# Binder substitutions against an archaeal pyridoxamine 5'-phosphate oxidase domain protein

The binder covered a surface of strands, short helical stretches and loops, where aromatic side chains lay among lysines and arginines. This surface belonged to a pyridoxamine 5'-phosphate oxidase N-terminal domain-containing protein from Archaea, and the 70-residue minibinder met it mainly with its third and fourth helices.

Target sequence: MDSKIIKLFEEPNLVFIATIMKDGSPQLSPVWADFKDEHVLVNTAEGRIKHKNVLRDPRVAISVVNHNNPLDMTTIRGKVIDIIPDYEYKHANKLTKKYMGKEKYPFKQPGEKRIIFKILPEKVFVLPKLKMNQDC

Starting binder: MTDEEKAARAKDIIERLANGLDPESAAAELAELFGAPISLNFVYELYGEAMETDYEKLARALVKWFRENR

Folding the sequences together gives this model.
Amino acid sequence: MDSKIIKLFEEPNLVFIATIMKDGSPQLSPVWADFKDEHVLVNTAEGRIKHKNVLRDPRVAISVVNHNNPLDMTTIRGKVIDIIPDYEYKHANKLTKKYMGKEKYPFKQPGEKRIIFKILPEKVFVLPKLKMNQDC
Amino acid sequence: MTDEEKAARAKDIIERLANGLDPESAAAELAELFGAPISLNFVYELYGEAMETDYEKLARALVKWFRENR
């Protein structure tokens, strides 16, 4: 995976995930995510619409956009190849540190089980950065 | 303000965020309610959760989190 793409996921950039509804229509939602071992890791919870969607059809699309330069972005088509329990909120807390600088995930609900979508990228599109210095 | 009153106010903000209140306004209202700065990264994750879960449960989670993380 290109190091530029890995950096977009390592920084606190906004990520959207698209999943496929039962009727075939797309569902798009903002999520917190990171990247590890050639996979995009998205944090969510059991029983969400996106969870039911990927159990039925694992195909997803993802966008990540550099918040400092929105012309610097990556889109990914891929598949959820595993759904991993987020034991003791470890991943959610890691993402909280990245996105907010805080230690504990703020949206913990009683009885909620956090889960991680392990997403294998299959097709990756990178928007090239506009090179202003080439024209000066 | 009681925790119940904070939860009712937070639920209202979350519901309006899910129905078109802009993220900057939501951040400002939450910051006033909880007496703490609220980032847009917080609001975007809140929005993503609100799309798929119960507004009252989210509101109560926020009241608990701000009480415990002061």

All structures and changes in binding were computed, and none was measured experimentally. Each mutant was made from and compared with the current lead, initially the starting binder.

1. Leu58→Tyr replaced a helix 4 side chain that rested against target Phe107. Predicted affinity fell sharply. No reliable complex was modelled, so crowding by the larger ring remained only a possible explanation.

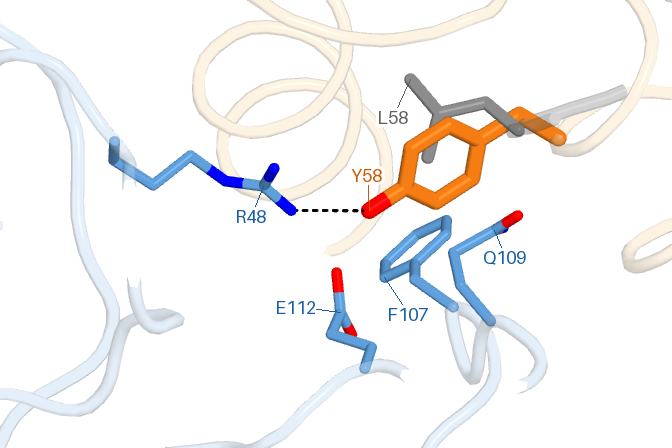
Leu58→Tyr near target Arg48, Phe107 and Gln109, with the old side chain gray, the new one orange and target residues blue. Dashes in these pictures mark polar contacts in a single prediction; the text goes by what most predictions agree on, which may be fewer bonds.

2. Asn41→Glu + Phe42→Ile altered helix 3, where Asn41 hydrogen-bonded to target Trp32 and Tyr99, and Phe42 touched target Met100, Pro106 and Phe107. The calculation strongly disfavored the pair. The binder could not be placed reliably, and the effects of adding a charge and removing a ring could not be separated.

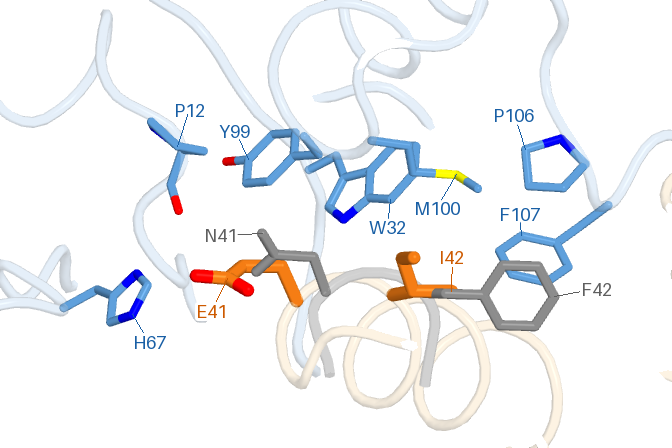
Asn41→Glu + Phe42→Ile beside target Trp32, Tyr99, Met100 and Phe107.

3. Trp65→Val exchanged a helix 4 indole that lay against target Met100, Lys102 and Pro106 and hydrogen-bonded to the backbone of target Lys104. Predicted binding was greatly reduced. No dependable arrangement emerged, probably because valine was too small to span this patch.

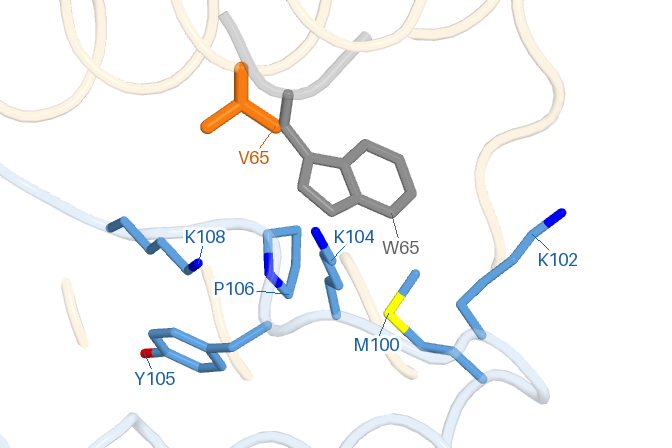
Trp65→Val with target Met100, Lys102, Lys104 and Pro106.

4. Phe42→Arg + Trp65→Met replaced two rings that both contacted target Met100 and Pro106. The mutant was far inferior by the score. Its placement was uncertain; lost aromatic packing, a charge in nonpolar surroundings, or both may have been responsible.

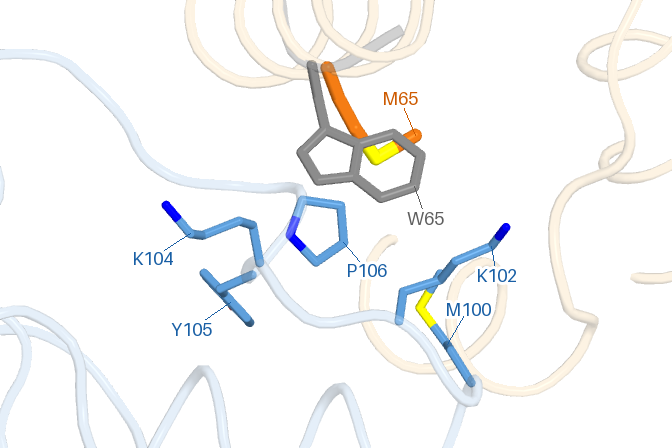
Trp65→Met, overlaid on the earlier design's pose, near target Met100 and Pro106.

5. Leu58→Ala + Trp65→Val changed the binder's contacts with target Phe107 and the patch around target Pro106, respectively. Predicted affinity dropped steeply, and no credible complex formed. Valine at position 65 had already done this alone, so little could be inferred about the alanine.

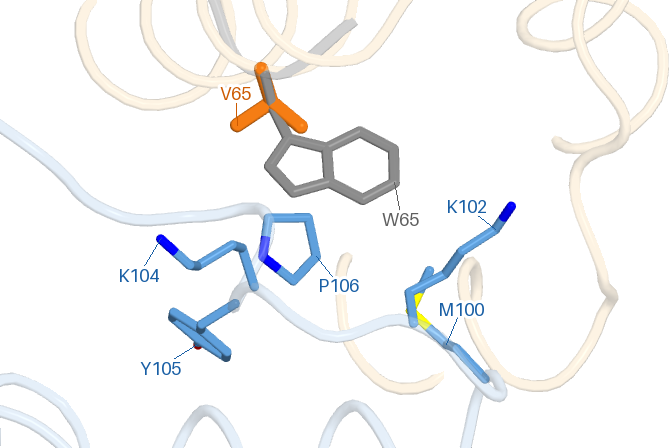
Trp65→Val, superimposed on the earlier design's pose, beside target Met100, Lys104 and Pro106.

6. Glu52→Tyr + Leu58→Tyr altered the leucine beside target Phe107 and a helix 3 glutamate. The glutamate hydrogen-bonded to target Gln27 and the backbone of target Ile49 and Lys50, and formed a salt bridge with that lysine. The modelled interface deteriorated. Binder Tyr52 merely touched target Ile49, while binder Tyr58 hydrogen-bonded to target Arg48 and met target Phe107 and Gln109. The missing polar bonds plausibly contributed, but the contacts did not explain why this pair fared less badly than Leu58→Tyr alone.

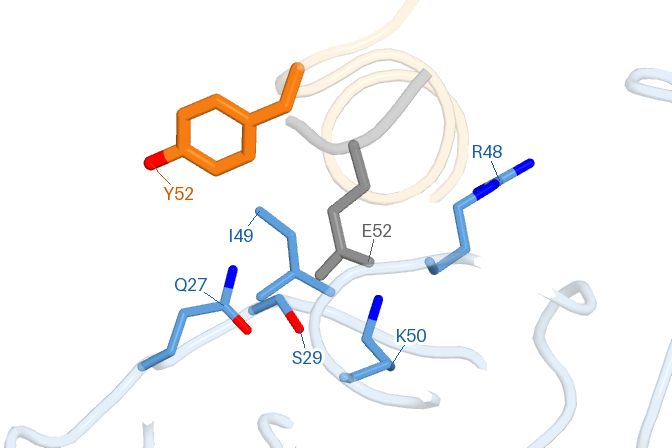
Glu52→Tyr among target Gln27, Arg48, Ile49 and Lys50.

7. Leu62→Ile reshaped another helix 4 side chain adjoining target Phe107. Predicted binding improved, and the mutant became the current lead. Isoleucine touched the same ring and added no new partner. Its branching may have given a closer fit, although the contacts alone did not show this.

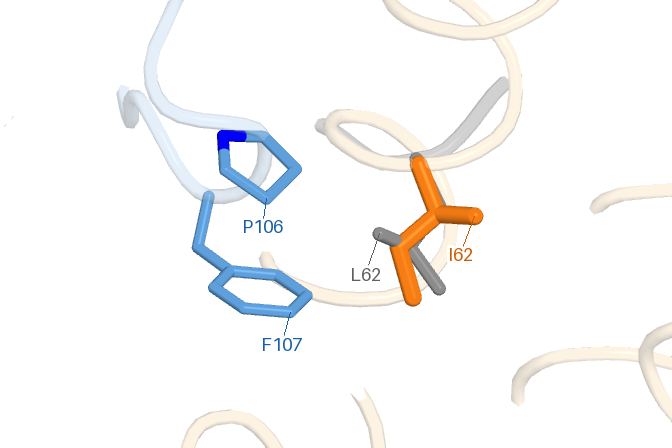
Leu62→Ile next to target Pro106 and Phe107.

8. Glu52→Met + Lys57→Leu made two charged positions nonpolar. The glutamate had bonded to target Gln27, Ile49 and Lys50, and the lysine had leaned on target Gln109. The calculation heavily disfavored this mutant and found no convincing placement. Methionine could not reproduce the carboxylate's bonds, a likely cost, though the leucine's share was unknown.

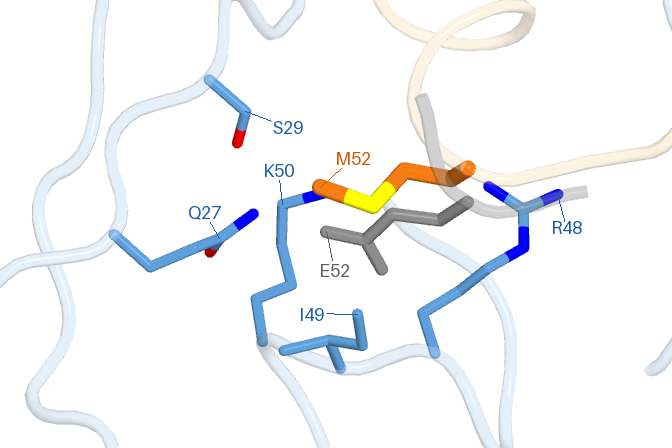
Glu52→Met facing target Gln27, Ile49 and Lys50.

9. Gly48→Ala added a methyl group where helix 3 only grazed target Pro30 and Lys50. Predicted affinity fell. The alanine met target Pro30, but binder Tyr47 lost that contact, and binder Asn41 and Glu45 lost their hydrogen bonds to target Trp32. The methyl probably nudged the helix out of position.

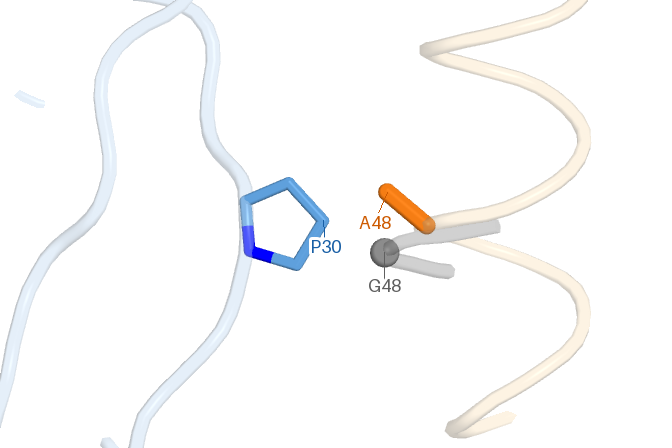
Gly48→Ala opposite target Pro30.

10. Glu45→Ile + Glu49→Trp replaced two acids on helix 3. Glu45 had hydrogen-bonded to target Tyr105 and the backbone of target Trp32, while Glu49 had formed salt bridges with target Arg48 and Arg114. Predicted binding was severely reduced, leaving no trustworthy complex. Hydrophobic side chains presumably left these polar partners unsatisfied, but neither substitution was tested alone.

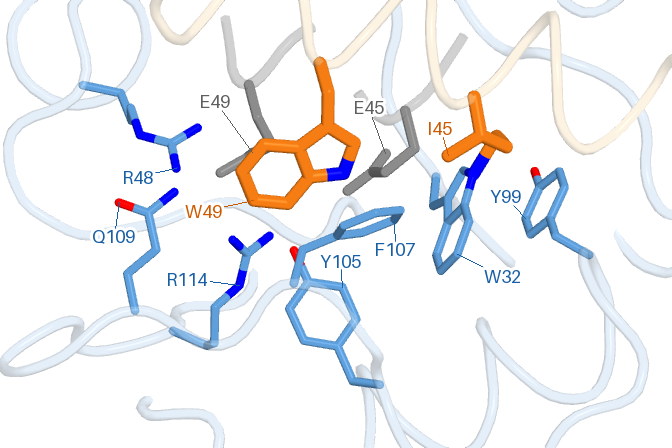
Glu45→Ile + Glu49→Trp amid target Trp32, Arg48, Tyr105 and Arg114.

11. Tyr47→Phe + Glu52→Ala removed a hydroxyl from the ring against target Pro30, along with the carboxylate bonded to target Gln27, Ile49 and Lys50. The modelled interface deteriorated markedly. Binder Phe47 still met the proline, whereas binder Ala52 touched only target Arg48, and the hydrogen bonds to target Trp32 also disappeared. This suggested a cost from lost polar bonds, without isolating either substitution.

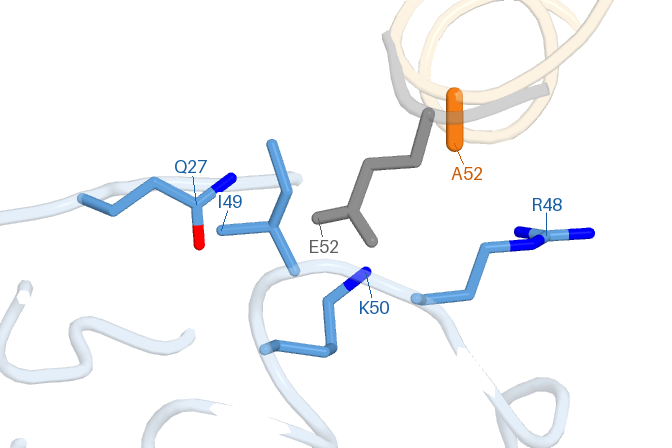
Glu52→Ala with target Gln27, Arg48, Ile49 and Lys50.

12. Ile62→Arg changed the branched side chain lying against target Phe107. By the score, the mutant was much inferior to the current lead. No bound arrangement was well supported, and a long, charged side chain was probably ill suited to this nonpolar site.

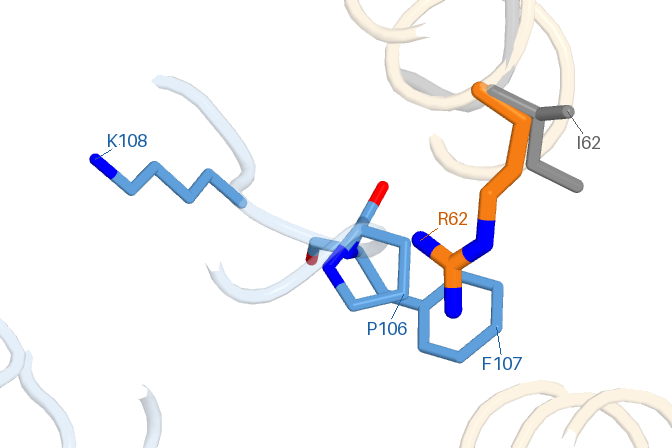
Ile62→Arg, laid onto the earlier design's pose, near target Pro106, Phe107 and Lys108.

13. Asp22→Ser + Thr53→Ser altered two binder loop residues. Asp22 had no persistent target contact, while Thr53 touched target Arg48 and hydrogen-bonded to target Gln109. Predicted affinity rose, and both substitutions joined Ile62 in the current lead. Ser53 kept the hydrogen bond, and Ser22 still had no regular partner. Binder Glu49 gained contact with target Phe107, as did binder Leu58 with target Gln109. The helices may have settled more closely, but neither serine could be credited alone.

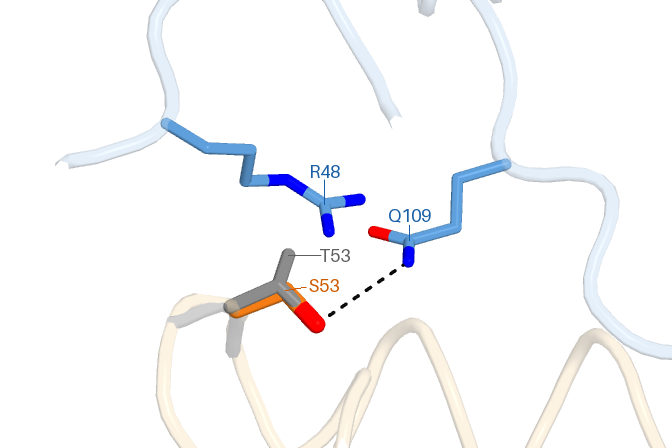
Thr53→Ser beside target Arg48 and Gln109.

14. Ala61→Thr enlarged a helix 4 residue in contact with target Phe107. The calculation disfavored it by a wide margin. Threonine kept that contact and reached target Lys108, but binder Glu52 lost its bonds to target Lys50, and binder Lys57 left target Gln109. The added bulk seemingly shifted the binder at the expense of contacts elsewhere.

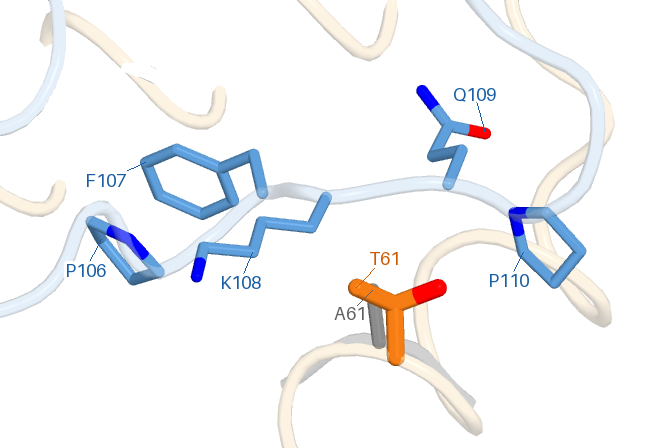
Ala61→Thr near target Phe107, Lys108 and Gln109.

15. Trp65→Leu replaced the indole spanning target Met100, Lys102, Lys104 and Pro106. A large fall in predicted affinity followed. Leucine reached only the proline and made no hydrogen bond, suggesting that hydrophobicity alone was insufficient here.

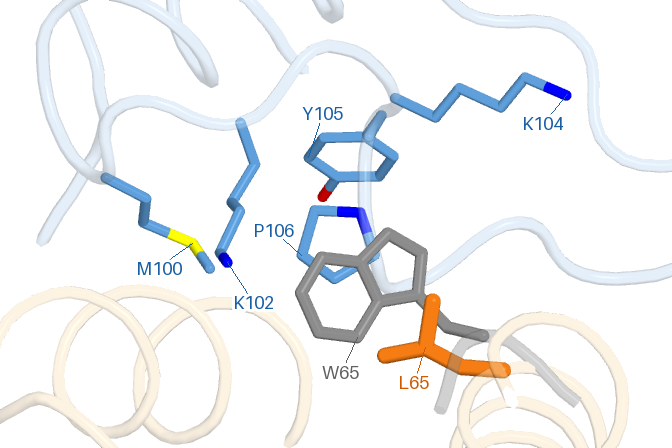
Trp65→Leu with target Met100, Lys102, Lys104 and Pro106.

16. Asn41→Ile + Trp65→Ile exchanged the same indole and the amide bonded to the backbone of target Tyr99. Predicted binding was much reduced, and the binder's position was unresolved. This agreed with the other aliphatic replacements at position 65, although losing the amide may also have mattered.

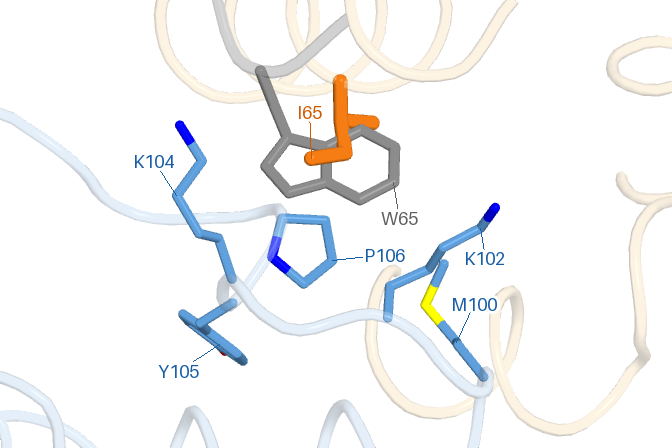
Trp65→Ile alongside target Met100, Lys104 and Pro106.

17. Trp65→Tyr put a phenol in place of the indole that covered target Pro106 and its neighbors and bonded to the backbone of target Lys104. Predicted binding was essentially unchanged, and the current lead kept tryptophan. Tyrosine lay against target Lys104, Tyr105 and Pro106 without that bond, while binder Ser53 gained one to target Arg48. A broad aromatic face therefore appeared more important than the indole's hydrogen bond.

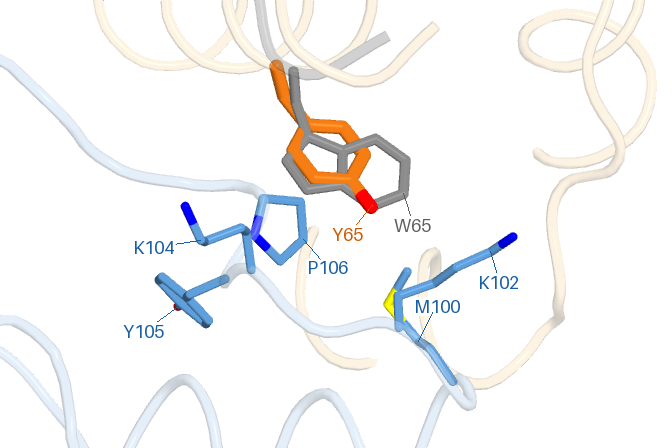
Trp65→Tyr beside target Lys104, Tyr105 and Pro106.

18. Glu45→Val replaced the acid that hydrogen-bonded to target Trp32 and Tyr105 and touched target Phe107. The modelled interface deteriorated greatly. Valine still met target Trp32 and Phe107 but made neither bond. A new hydrogen bond from binder Glu49 to target Tyr105 apparently could not compensate.

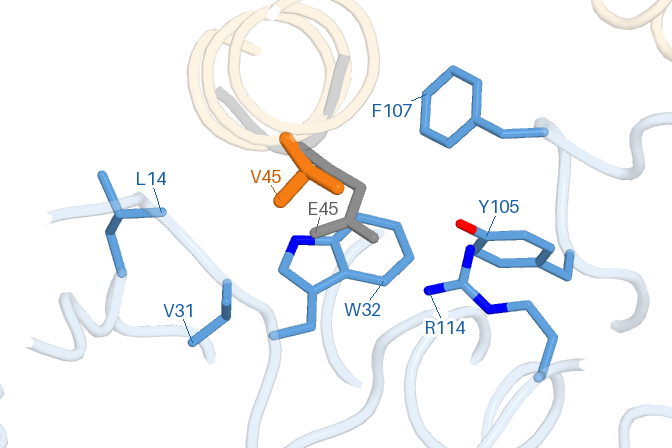
Glu45→Val among target Trp32, Tyr105 and Phe107.

The best design overall was mutant 13, carrying Asp22→Ser + Thr53→Ser + Leu62→Ile. It was far superior to the starting binder by the score, and its interface was predicted with confidence.

Final binder: MTDEEKAARAKDIIERLANGLSPESAAAELAELFGAPISLNFVYELYGEAMESDYEKLARAIVKWFRENR

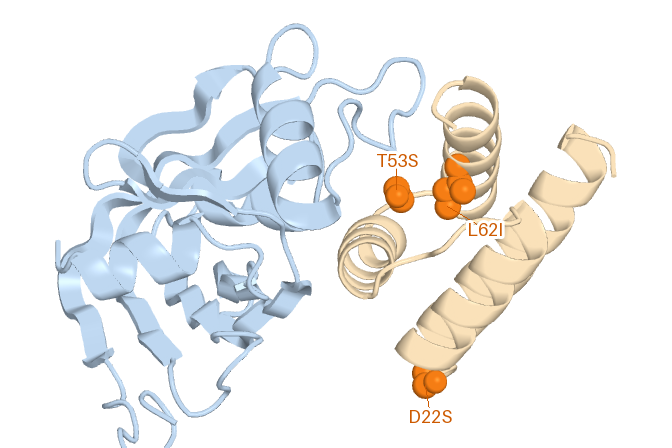
The final complex, with the target pale blue, the binder pale orange and side chains differing from the start shown as orange spheres.

The predictions favored a nonpolar cradle for target Phe107, formed by binder Phe42, Leu46, Leu58, Ala61 and Ile62. Isoleucine was preferred to leucine at position 62, whereas arginine there, tyrosine at 58 and threonine at 61 were disfavored. Binder position 65 called for an aromatic ring over target Pro106, with tryptophan and tyrosine comparable and valine and leucine far poorer.

Around this core, the calculations favored binder Glu45 for its hydrogen bonds to target Trp32 and Tyr105. Evidence from paired substitutions alone also supported binder Asn41 by target Tyr99, binder Glu49 by target Arg48 and Arg114, binder Glu52 by target Gln27 and Lys50, and serines at binder positions 22 and 53. On these predictions, a binder should avoid trading its interface carboxylates for hydrophobic groups or adding bulk at Gly48 and Ala61, where a new local contact came with lost bonds elsewhere.